Designing an antibody Fv against flagellar protein FlbD

How does an antibody grip a surface where oily side chains lie among charged ones? The site on FlbD, a flagellar protein from Bacillota, is built mostly of strands and loops. Covering its hydrophobic groups releases water, but any charge or backbone polar group buried alongside them needs a new partner.

Target sequence: MIQLTRINGKAFTLNALLIEQVEALPDTTISLTTGKKIIVKDTEYEVTKKTRAFYKEIGLFASNMTEKGAQDV

Starting Fv: VH: EVQLVQSGAEVKKPGESLKISCKGSGYSLTDLYIGWVRQMPGKGLEWMGIISIENSKIRYSPSFQGQVTISADKSITTAYLQWSSLKASDTAMYYCARIRPSRNFDYWGQGTLVTVSS VL: DIVMTQTPLSSPVTLGQPASISCRSSQSVDDLLGDSILSWLQQRPGQPPRLLIYDGSNRASGVPDRFSGSGAGTDFTLKISRVEAEDVGVYYCMQYFQHPYTFGGGTKVEIK

Predicted complex (target, then binder):
Amino acid sequence: MIQLTRINGKAFTLNALLIEQVEALPDTTISLTTGKKIIVKDTEYEVTKKTRAFYKEIGLFASNMTEKGAQDV
Amino acid sequence: EVQLVQSGAEVKKPGESLKISCKGSGYSLTDLYIGWVRQMPGKGLEWMGIISIENSKIRYSPSFQGQVTISADKSITTAYLQWSSLKASDTAMYYCARIRPSRNFDYWGQGTLVTVSS
Amino acid sequence: DIVMTQTPLSSPVTLGQPASISCRSSQSVDDLLGDSILSWLQQRPGQPPRLLIYDGSNRASGVPDRFSGSGAGTDFTLKISRVEAEDVGVYYCMQYFQHPYTFGGGTKVEIK
């Protein structure tokens, strides 16, 4: 779950696995895999950053685990 | 104070090219998006498209895709609307408007009247 | 494209009386959380459009409180509680929920 802000200023949480697309032009629009849309005050960068952090927490970016045994030179 | 100043009125013949401008000025122009709106004589408002001044990302209304070119020059905070070959049906008032992520359409240019006649 | 339909086309009103303008969209312009992504614009004769109401019900800076926006989903209303001479013009609703943005056809407010 990631915490985002509605247009009215209230916080809410979103299952980031449901995000299909994020685009700001100019309002940040989150298109969900369900076909629904959410407009947020968070910037496209902020949503992307929170989503990447969430994916790391749940292990979707397994490269850190894979690279632990192989050192970069 | 934020202002949008458009280029002056144009009288053209069919087949001629044209580029009109919308220059923003003011203290804070961060996250500047410029939308273009057409108003044909005696008619309502029509959405043409939007451009981000910062990164030149564009979205056209389908009705105007391929009919006009929207562009920007970030260094002078200016958006442009351009025709390669004008038609009489392009006769209209053209407005630009600032669009912000948290407040849309809060500043409008004064309009540019384009008249295309033989 | 989301089609925006305004009624009435023309609203002649007596000075000091209320006016009410309707805007209906072909599909909801509310996001999943119920925020309405719709604005109202005023165009006085010979002038560019001016923002009155954004996000369904918020008055823009400098807009008198006699203007109010209400509604949700597909049905929205702009009200002028007491029409003044300076309120003559054409009023447009506009959705910016999804591209392409679309305008209503306009409602002309005039003093009878």
């Amino acid at each position: 779950m990631i915490q985002l802000t509605r247009i009215n200023g209230k916080a809410f949480t979103l299952n980031a696995l449901l995000i299909e697309q994020v685009e700001a032009l100019p309002d940040t629009t989150i298109s969900l895999t369900t076909g629904k849309k959410i407009i947020v005050k968070d910037t496209e960068y902020e949503v992307t950053k929170k989503t990447r952090a969430f994916y790391k927490e749940i292990g979707l970016f397994a490269s850190n685990m894979t690279e632990k045994g192989a050192q970069d030179v | 104070e934020v202002q949008l100043v458009q280029s002056g009125a144009e009288v053209k013949k069919p087949g001629e090219s044209l580029k009109i401008s919308c220059k923003g000025s003011g203290y804070s122009l961060t996250d500047l998006y410029i939308g273009w709106v057409r108003q044909m004589p005696g008619k309502g408002l029509e959405w043409m498209g939007i451009i981000s001044i910062e990164n030149s990302k564009i979205r056209y209304s389908p009705s105007f895709q391929g009919q006009v070119t929207i562009s920007a020059d970030k260094s002078i905070t200016t958006a442009y609307l351009q025709w390669s070959s004008l038609k009489a049906s392009d006769t209209a008032m053209y407005y630009c408007a600032r669009i912000r992520p948290s407040r849309n359409f809060d500043y409008w240019g004064q309009g540019t009247l384009v008249t295309v006649s033989s | 494209d989301i089609v925006m339909t305004q009624t009435p086309l023309s609203s002649p009103v007596t000075l000091g009386q209320p006016a009410s303008i309707s805007c209906r969209s072909s599909q909801s312009v509310d996001d999943l959380l119920g925020d309405s992504i719709l604005s109202w614009l005023q165009q006085r004769p010979g002038q560019p459009p001016r923002l009155l109401i954004y996000d369904g019900s918020n008055r823009a800076s400098g807009v008198p409180d006699r203007f109010s926006g209400s509604g949700a989903g597909t049905d929205f209303t702009l009200k002028i509680s007491r029409v003044e001479a300076e309120d003559v013009g054409v009023y447009y609703c506009m959705q910016y929920f999804q591209h392409p943005y679309t305008f209503g056809g306009g409602t002309k407010v005039e003093i009878k």

All structures and binding effects described here are predicted by computation, and none is measured in a laboratory. Binder residues are marked VH or VL and numbered sequentially along each chain. Each variant is compared with the parent sequence, meaning the best design so far.

Problem: What does VH I99M do in CDR-H3?

Solution: The swap is predicted to be beneficial and enters the parent sequence. Both side chains rest against target P26, so the contacts do not explain the gain. Flexible, unbranched methionine may fit the ring more comfortably.

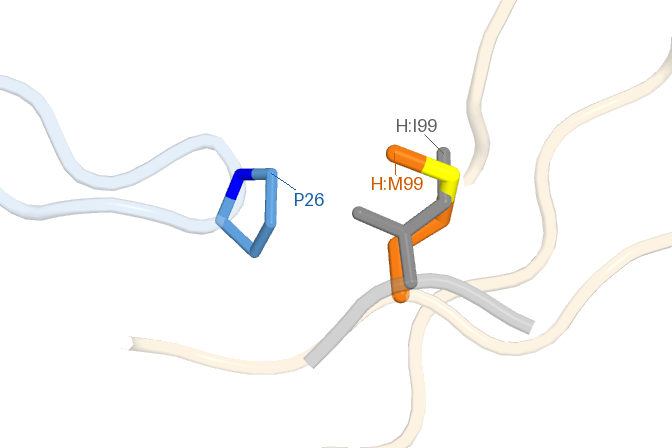
VH I99M beside target P26, with the old side chain gray, the new one orange and the target blue. These views use one predicted model apiece and draw its polar contacts as dashes; only those that persist from model to model count as bonds in the text.

Problem: What follows from VH R59I + VL D31E?

Solution: Computed binding goes down sharply. VH I59 still touches target L25 but cannot replace arginine's salt bridge to target E23, and VH K57 stops packing against that glutamate. VL E31 keeps the hydrogen bond to the target I39 backbone but loses target I38. Either swap could be responsible.

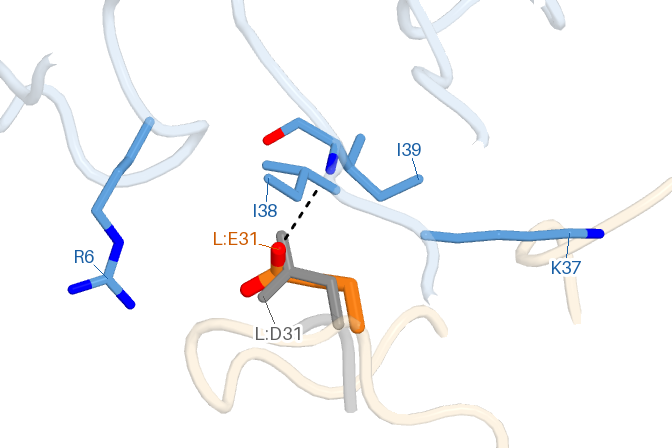
VL D31E with target R6, K37, I38 and I39.

Problem: How does VL I37N, in CDR-L1, fare?

Solution: It is predicted to be strongly deleterious. Isoleucine lies against target I7 and I39, whereas the variant cannot be placed reliably on the target. Asparagine is similar in size but polar, which suggests that this spot needs a hydrocarbon surface.

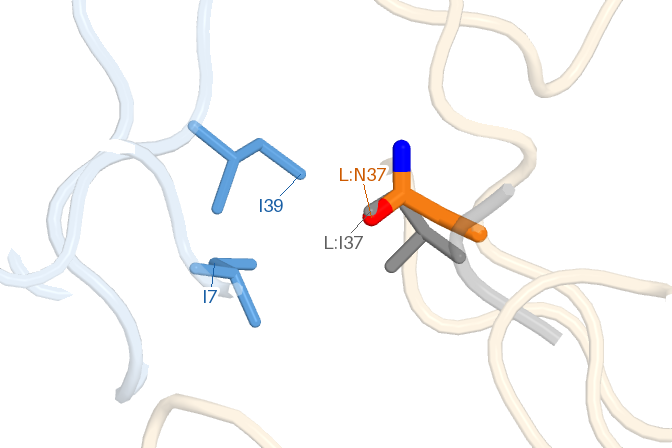
VL I37N with target I7 and I39.

Problem: What about VH Y33F + VH K57R + VH D106I + VL I37L?

Solution: The modelled interface improves, and all four swaps carry forward. In CDR-H2, VH R57 trades lysine's salt bridge with target E23 for one with target E44, and leans on target L25. VH F33 still covers target L25 and P26, and VL L37 still meets target I7 and I39. VH position 106 has no lasting target contact before or after, while VH N104 loses its hydrogen bond to target D27. No single swap can claim the gain.

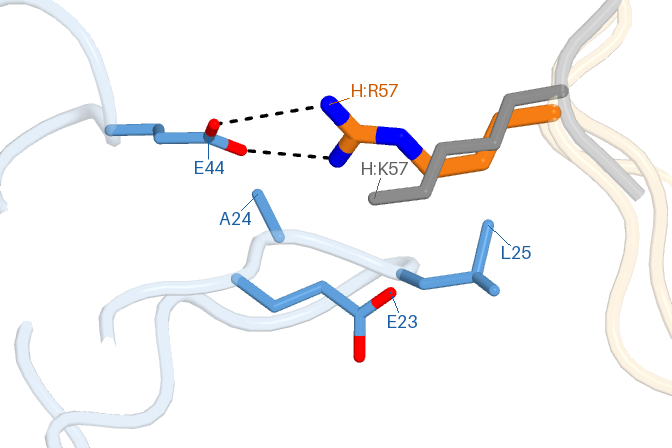
VH K57R with target E23, A24, L25 and E44.

Problem: What happens when VL L32F puts a ring into CDR-L1?

Solution: The swap is predicted to be neutral, so leucine stays. Either residue contacts target K36 and I38 and forms a main-chain hydrogen bond with the target K37 backbone. The ring finds no new partner.

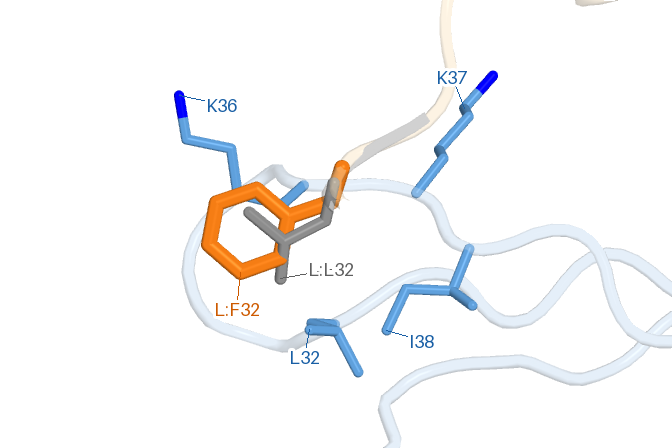
VL L32F with target L32, K36, K37 and I38.

Problem: Where does VH F33D + VL L32I + VL L33Y + VL D35G lead?

Solution: The modelled interface deteriorates badly, and no dependable bound arrangement emerges. Aspartate puts a charge where VH F33 covers target L25 and P26, and glycine removes the side chain that pairs VL D35 with target R6. Both are plausible causes, though the two VL leucines beside target I38 change as well.

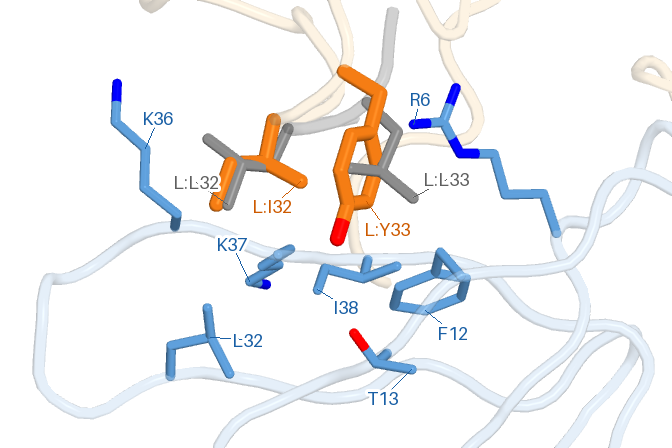
VL L32I + VL L33Y with target R6, F12, K36, K37 and I38.

Problem: How does VL H99Q play out in CDR-L3?

Solution: Computed binding goes down. Glutamine preserves histidine's hydrogen bond to the target L25 backbone, but nearby VL Y101 loses its own bond to that backbone. The histidine ring may help position the tyrosine.

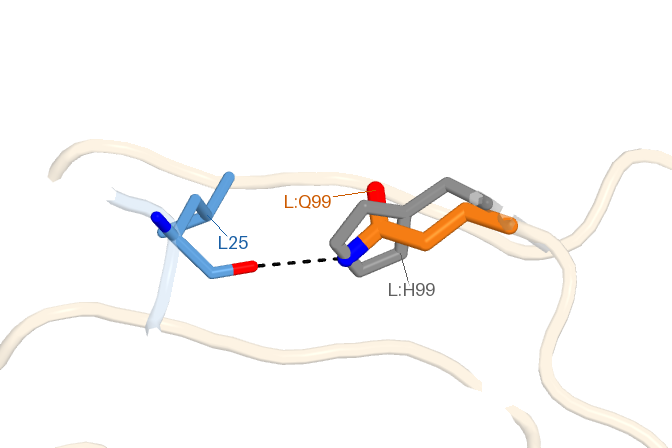
VL H99Q with target L25.

Problem: What is the effect of VL L32R?

Solution: This swap is predicted to be deleterious. The backbone bond to target K37 and the contact with target K36 survive, but packing against target I38 disappears. Leucine and phenylalanine both supply that packing, so a hydrophobic residue seems preferred. A positive charge near the target lysines may add to the cost.

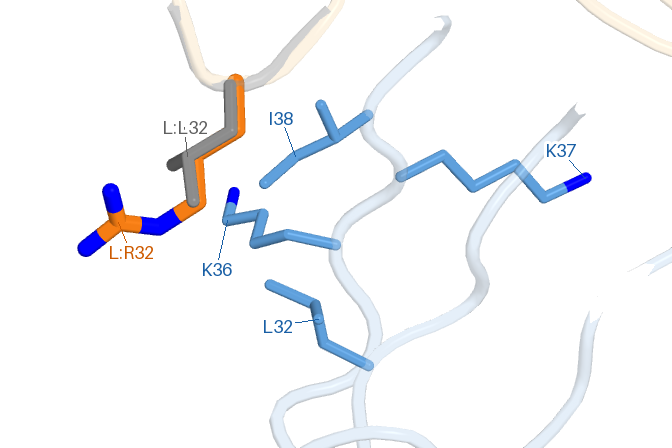
VL L32R with target L32, K36, K37 and I38.

Problem: What does the extra methyl group of VH S102T do in CDR-H3?

Solution: Computed binding holds about level, and serine stays. Serine only grazes target I7 and D27, while threonine contacts target K41 and makes a backbone hydrogen bond to target D27. Added contacts need not bring a net gain.

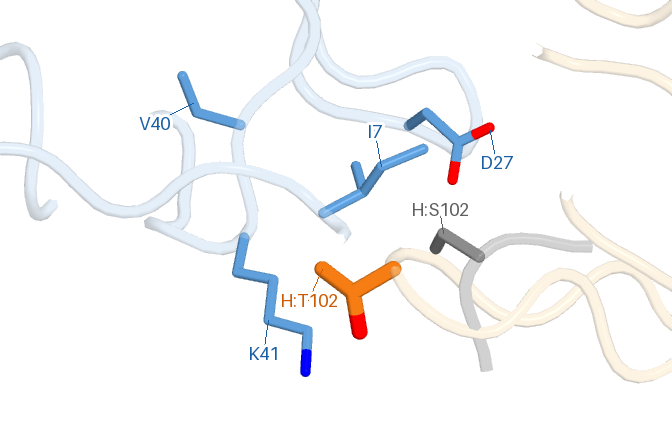
VH S102T with target I7, D27, V40 and K41.

Problem: What if VH F33Y restores the original CDR-H1 residue?

Solution: The reversal is predicted to be neutral, and the parent sequence keeps phenylalanine. Both rings cover target L25 and P26, so the hydroxyl appears dispensable. The earlier four-swap gain therefore probably comes from among the other three swaps.

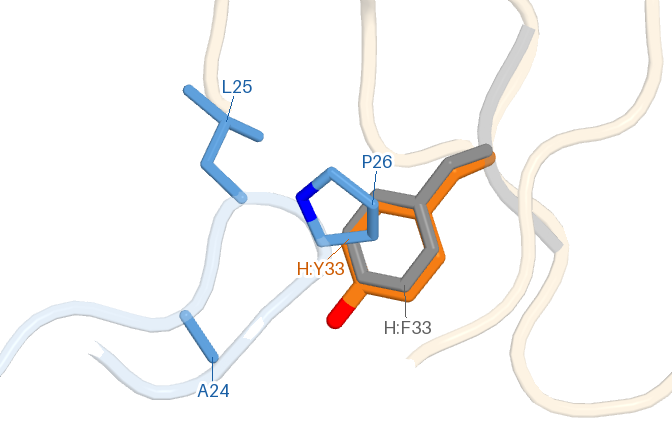
VH F33Y with target A24, L25 and P26.

Problem: How does VH R57L + VH S102Y + VL L33Y + VL D55V compare?

Solution: Computed binding goes down steeply. VH L57 gives up the salt bridge to target E44 and scarcely reaches target L25, and VL Y101 loses contact with target P26. Meanwhile, VH Y102 engages target I7, D27 and K41, VL Y33 retains target R6, F12 and I38, and VL V55 retains target I7. Losing arginine is a reasonable suspect, but this variant does not isolate it.

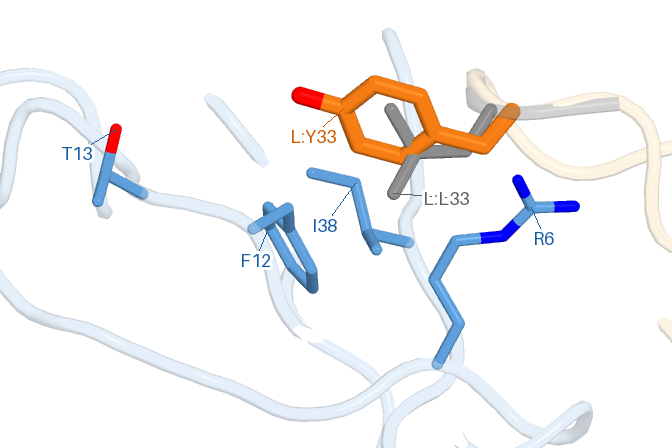
VL L33Y with target R6, F12, T13 and I38.

Problem: What comes of VH S52L + VH R59E + VL L33Q + VL D35E?

Solution: The combination is predicted to be highly deleterious, leaving the Fv's placement uncertain. VH R59 pairs with target E23, so reversing its charge probably creates repulsion. The other swaps add bulk near target L25, put a polar group by target F12 and I38, and lengthen the partner of target R6. Any of these may contribute.

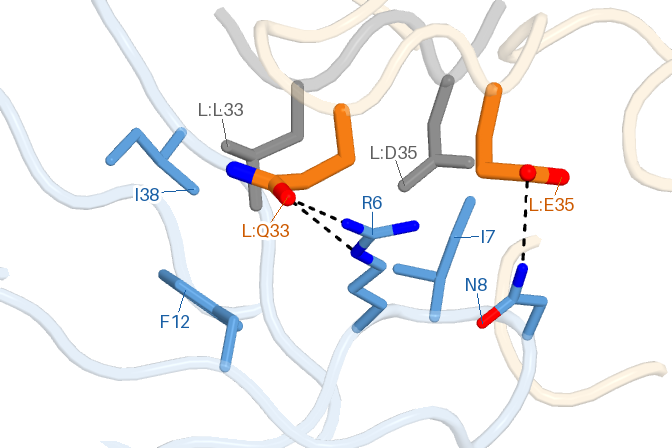
VL L33Q + VL D35E with target R6, I7, N8, F12 and I38.

Problem: What does VH N104G + VH F105E do in CDR-H3?

Solution: Computed binding goes up, and this variant becomes the parent sequence. Neither position touches the target consistently, before or after. Elsewhere, VH F33 gains contact with target A24, VH R57 hydrogen-bonds to that alanine's backbone, and VH P101 meets target D27. The pair may reshape the loop and let its neighbors settle closer, though the two swaps' contributions cannot be separated.

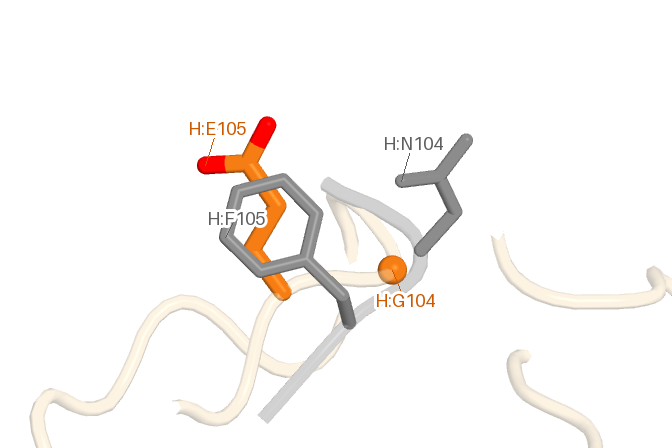
VH N104G + VH F105E, with no target residue near enough to be drawn.

Problem: How does VH S52F + VH R57K + VL L37Y + VL Y101D fare?

Solution: The modelled interface deteriorates severely, with no trustworthy bound geometry. In the parent sequence, VH R57 now bridges target E23 and E44 while bonding to the target A24 backbone, a network that lysine may not sustain. VL Y101D removes a ring from target P26, and the new aromatic residues could crowd target L25, I7 and I39. The cause remains unresolved.

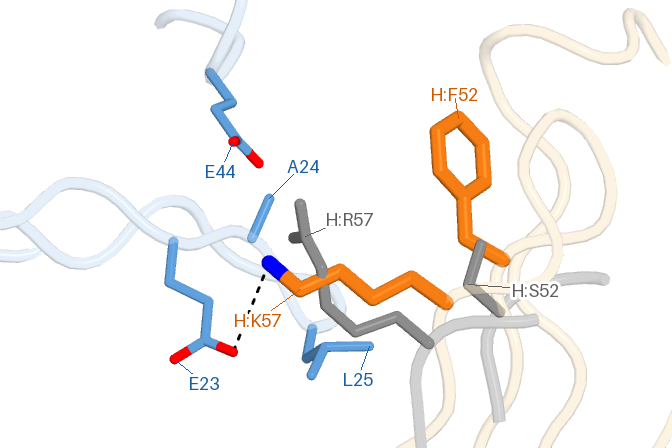
VH R57K + VH S52F with target E23, A24, L25 and E44.

Problem: What happens with VH I50L + VH S52F + VL L33T + VL F97M?

Solution: The set is predicted to be deleterious. VH L50 loses target P26, VL T33 loses target I38, and VL M97 loses target I39. VH F52 finds no stable partner, and VH R57 stops packing against target E23. New hydrogen bonds, from VL T33 to target R6 and from VL D35 to target N8, apparently cannot repay the thinner hydrophobic packing.

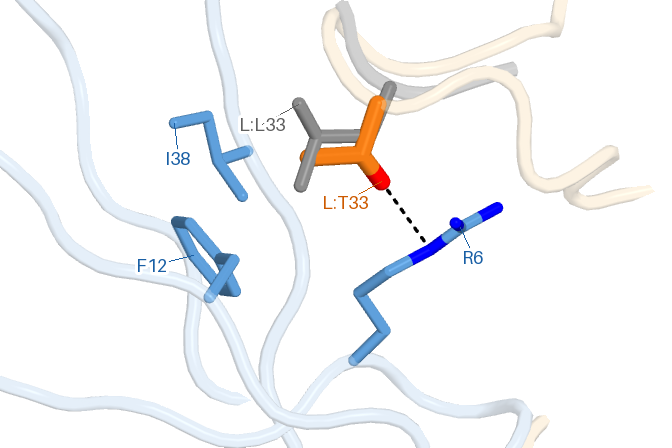
VL L33T with target R6, F12 and I38.

Problem: What follows when VL D31N + VL D55A removes two negative charges?

Solution: Computed binding goes down by a wide margin. VL N31 keeps the bond to the target I39 backbone but shifts its packing from target I38 to I39, while VL A55 only brushes target I7. VL L32 loses its backbone bond to target K37, and VH R57 lets go of target A24 and L25, although VH M99 regains target P26. The aspartates may steady the loops or complement the target's basic residues.

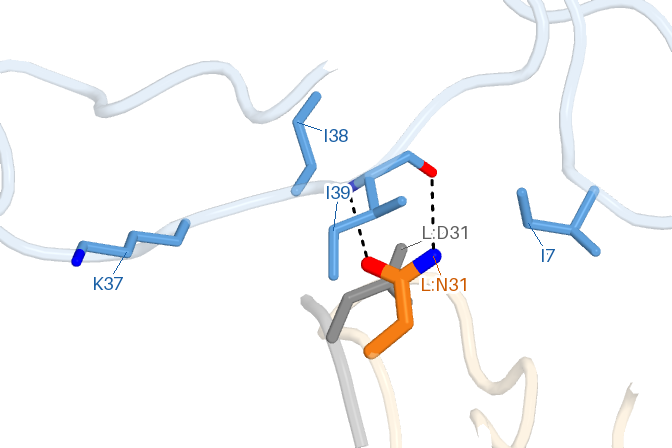
VL D31N with target I7, K37, I38 and I39.

Problem: What about VH R57Q + VL D35E?

Solution: The modelled interface deteriorates. VH Q57 keeps target L25 but forfeits the salt bridges to target E23 and E44 and the bond to target A24. VL E35 bonds to target N8 instead of pairing with target R6, and VL L37 and VL D55 both lose target I7. Lost charge pairing on either chain could explain the decline.

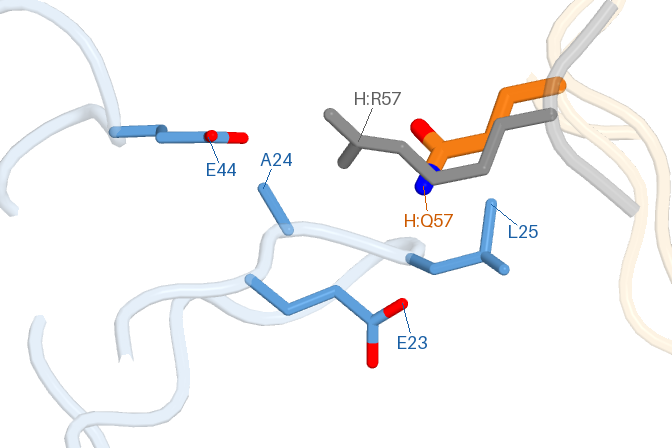
VH R57Q with target E23, A24, L25 and E44.

The best design carries VH Y33F + VH K57R + VH I99M + VH N104G + VH F105E + VH D106I + VL I37L. Its computed binding is far better than that of the starting Fv, and its interface is modelled with confidence.

Final Fv: VH: EVQLVQSGAEVKKPGESLKISCKGSGYSLTDLFIGWVRQMPGKGLEWMGIISIENSRIRYSPSFQGQVTISADKSITTAYLQWSSLKASDTAMYYCARMRPSRGEIYWGQGTLVTVSS VL: DIVMTQTPLSSPVTLGQPASISCRSSQSVDDLLGDSLLSWLQQRPGQPPRLLIYDGSNRASGVPDRFSGSGAGTDFTLKISRVEAEDVGVYYCMQYFQHPYTFGGGTKVEIK

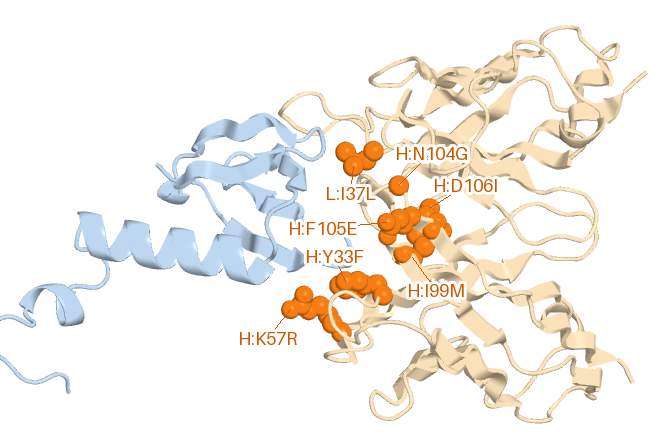
The final complex, with the target pale blue, the binder pale orange and the side chains that differ from the start as orange spheres.

What, then, does FlbD want from a binder? Around target L25 and P26, the predictions favor a hydrophobic cover from VH I50 and either phenylalanine or tyrosine at VH position 33, with VL H99 and VL Y101 bonding to the target backbone. Beside that loop, they favor VH R57 and VH R59 facing the acidic patch of target E23 and E44.

Along the target strand from K36 to I39, and across to target I7 and F12, they favor nonpolar side chains at VL positions 32, 33, 37 and 97, supported by hydrogen bonds from VL D31 and VL L32 to the strand's backbone. The favored design also keeps VL D35 paired with target R6 and VL D55 beside target I7. In CDR-H3, it has VH M99 and the pair VH G104 and VH E105, which seems to act indirectly.

The predictions argue against asparagine at VL position 37, arginine at VL position 32 and glutamine at VL position 99. Less certainly, because those swaps come in groups, they argue against removing the VH arginines or the VL aspartates, or trading hydrophobic packing for extra hydrogen bonds.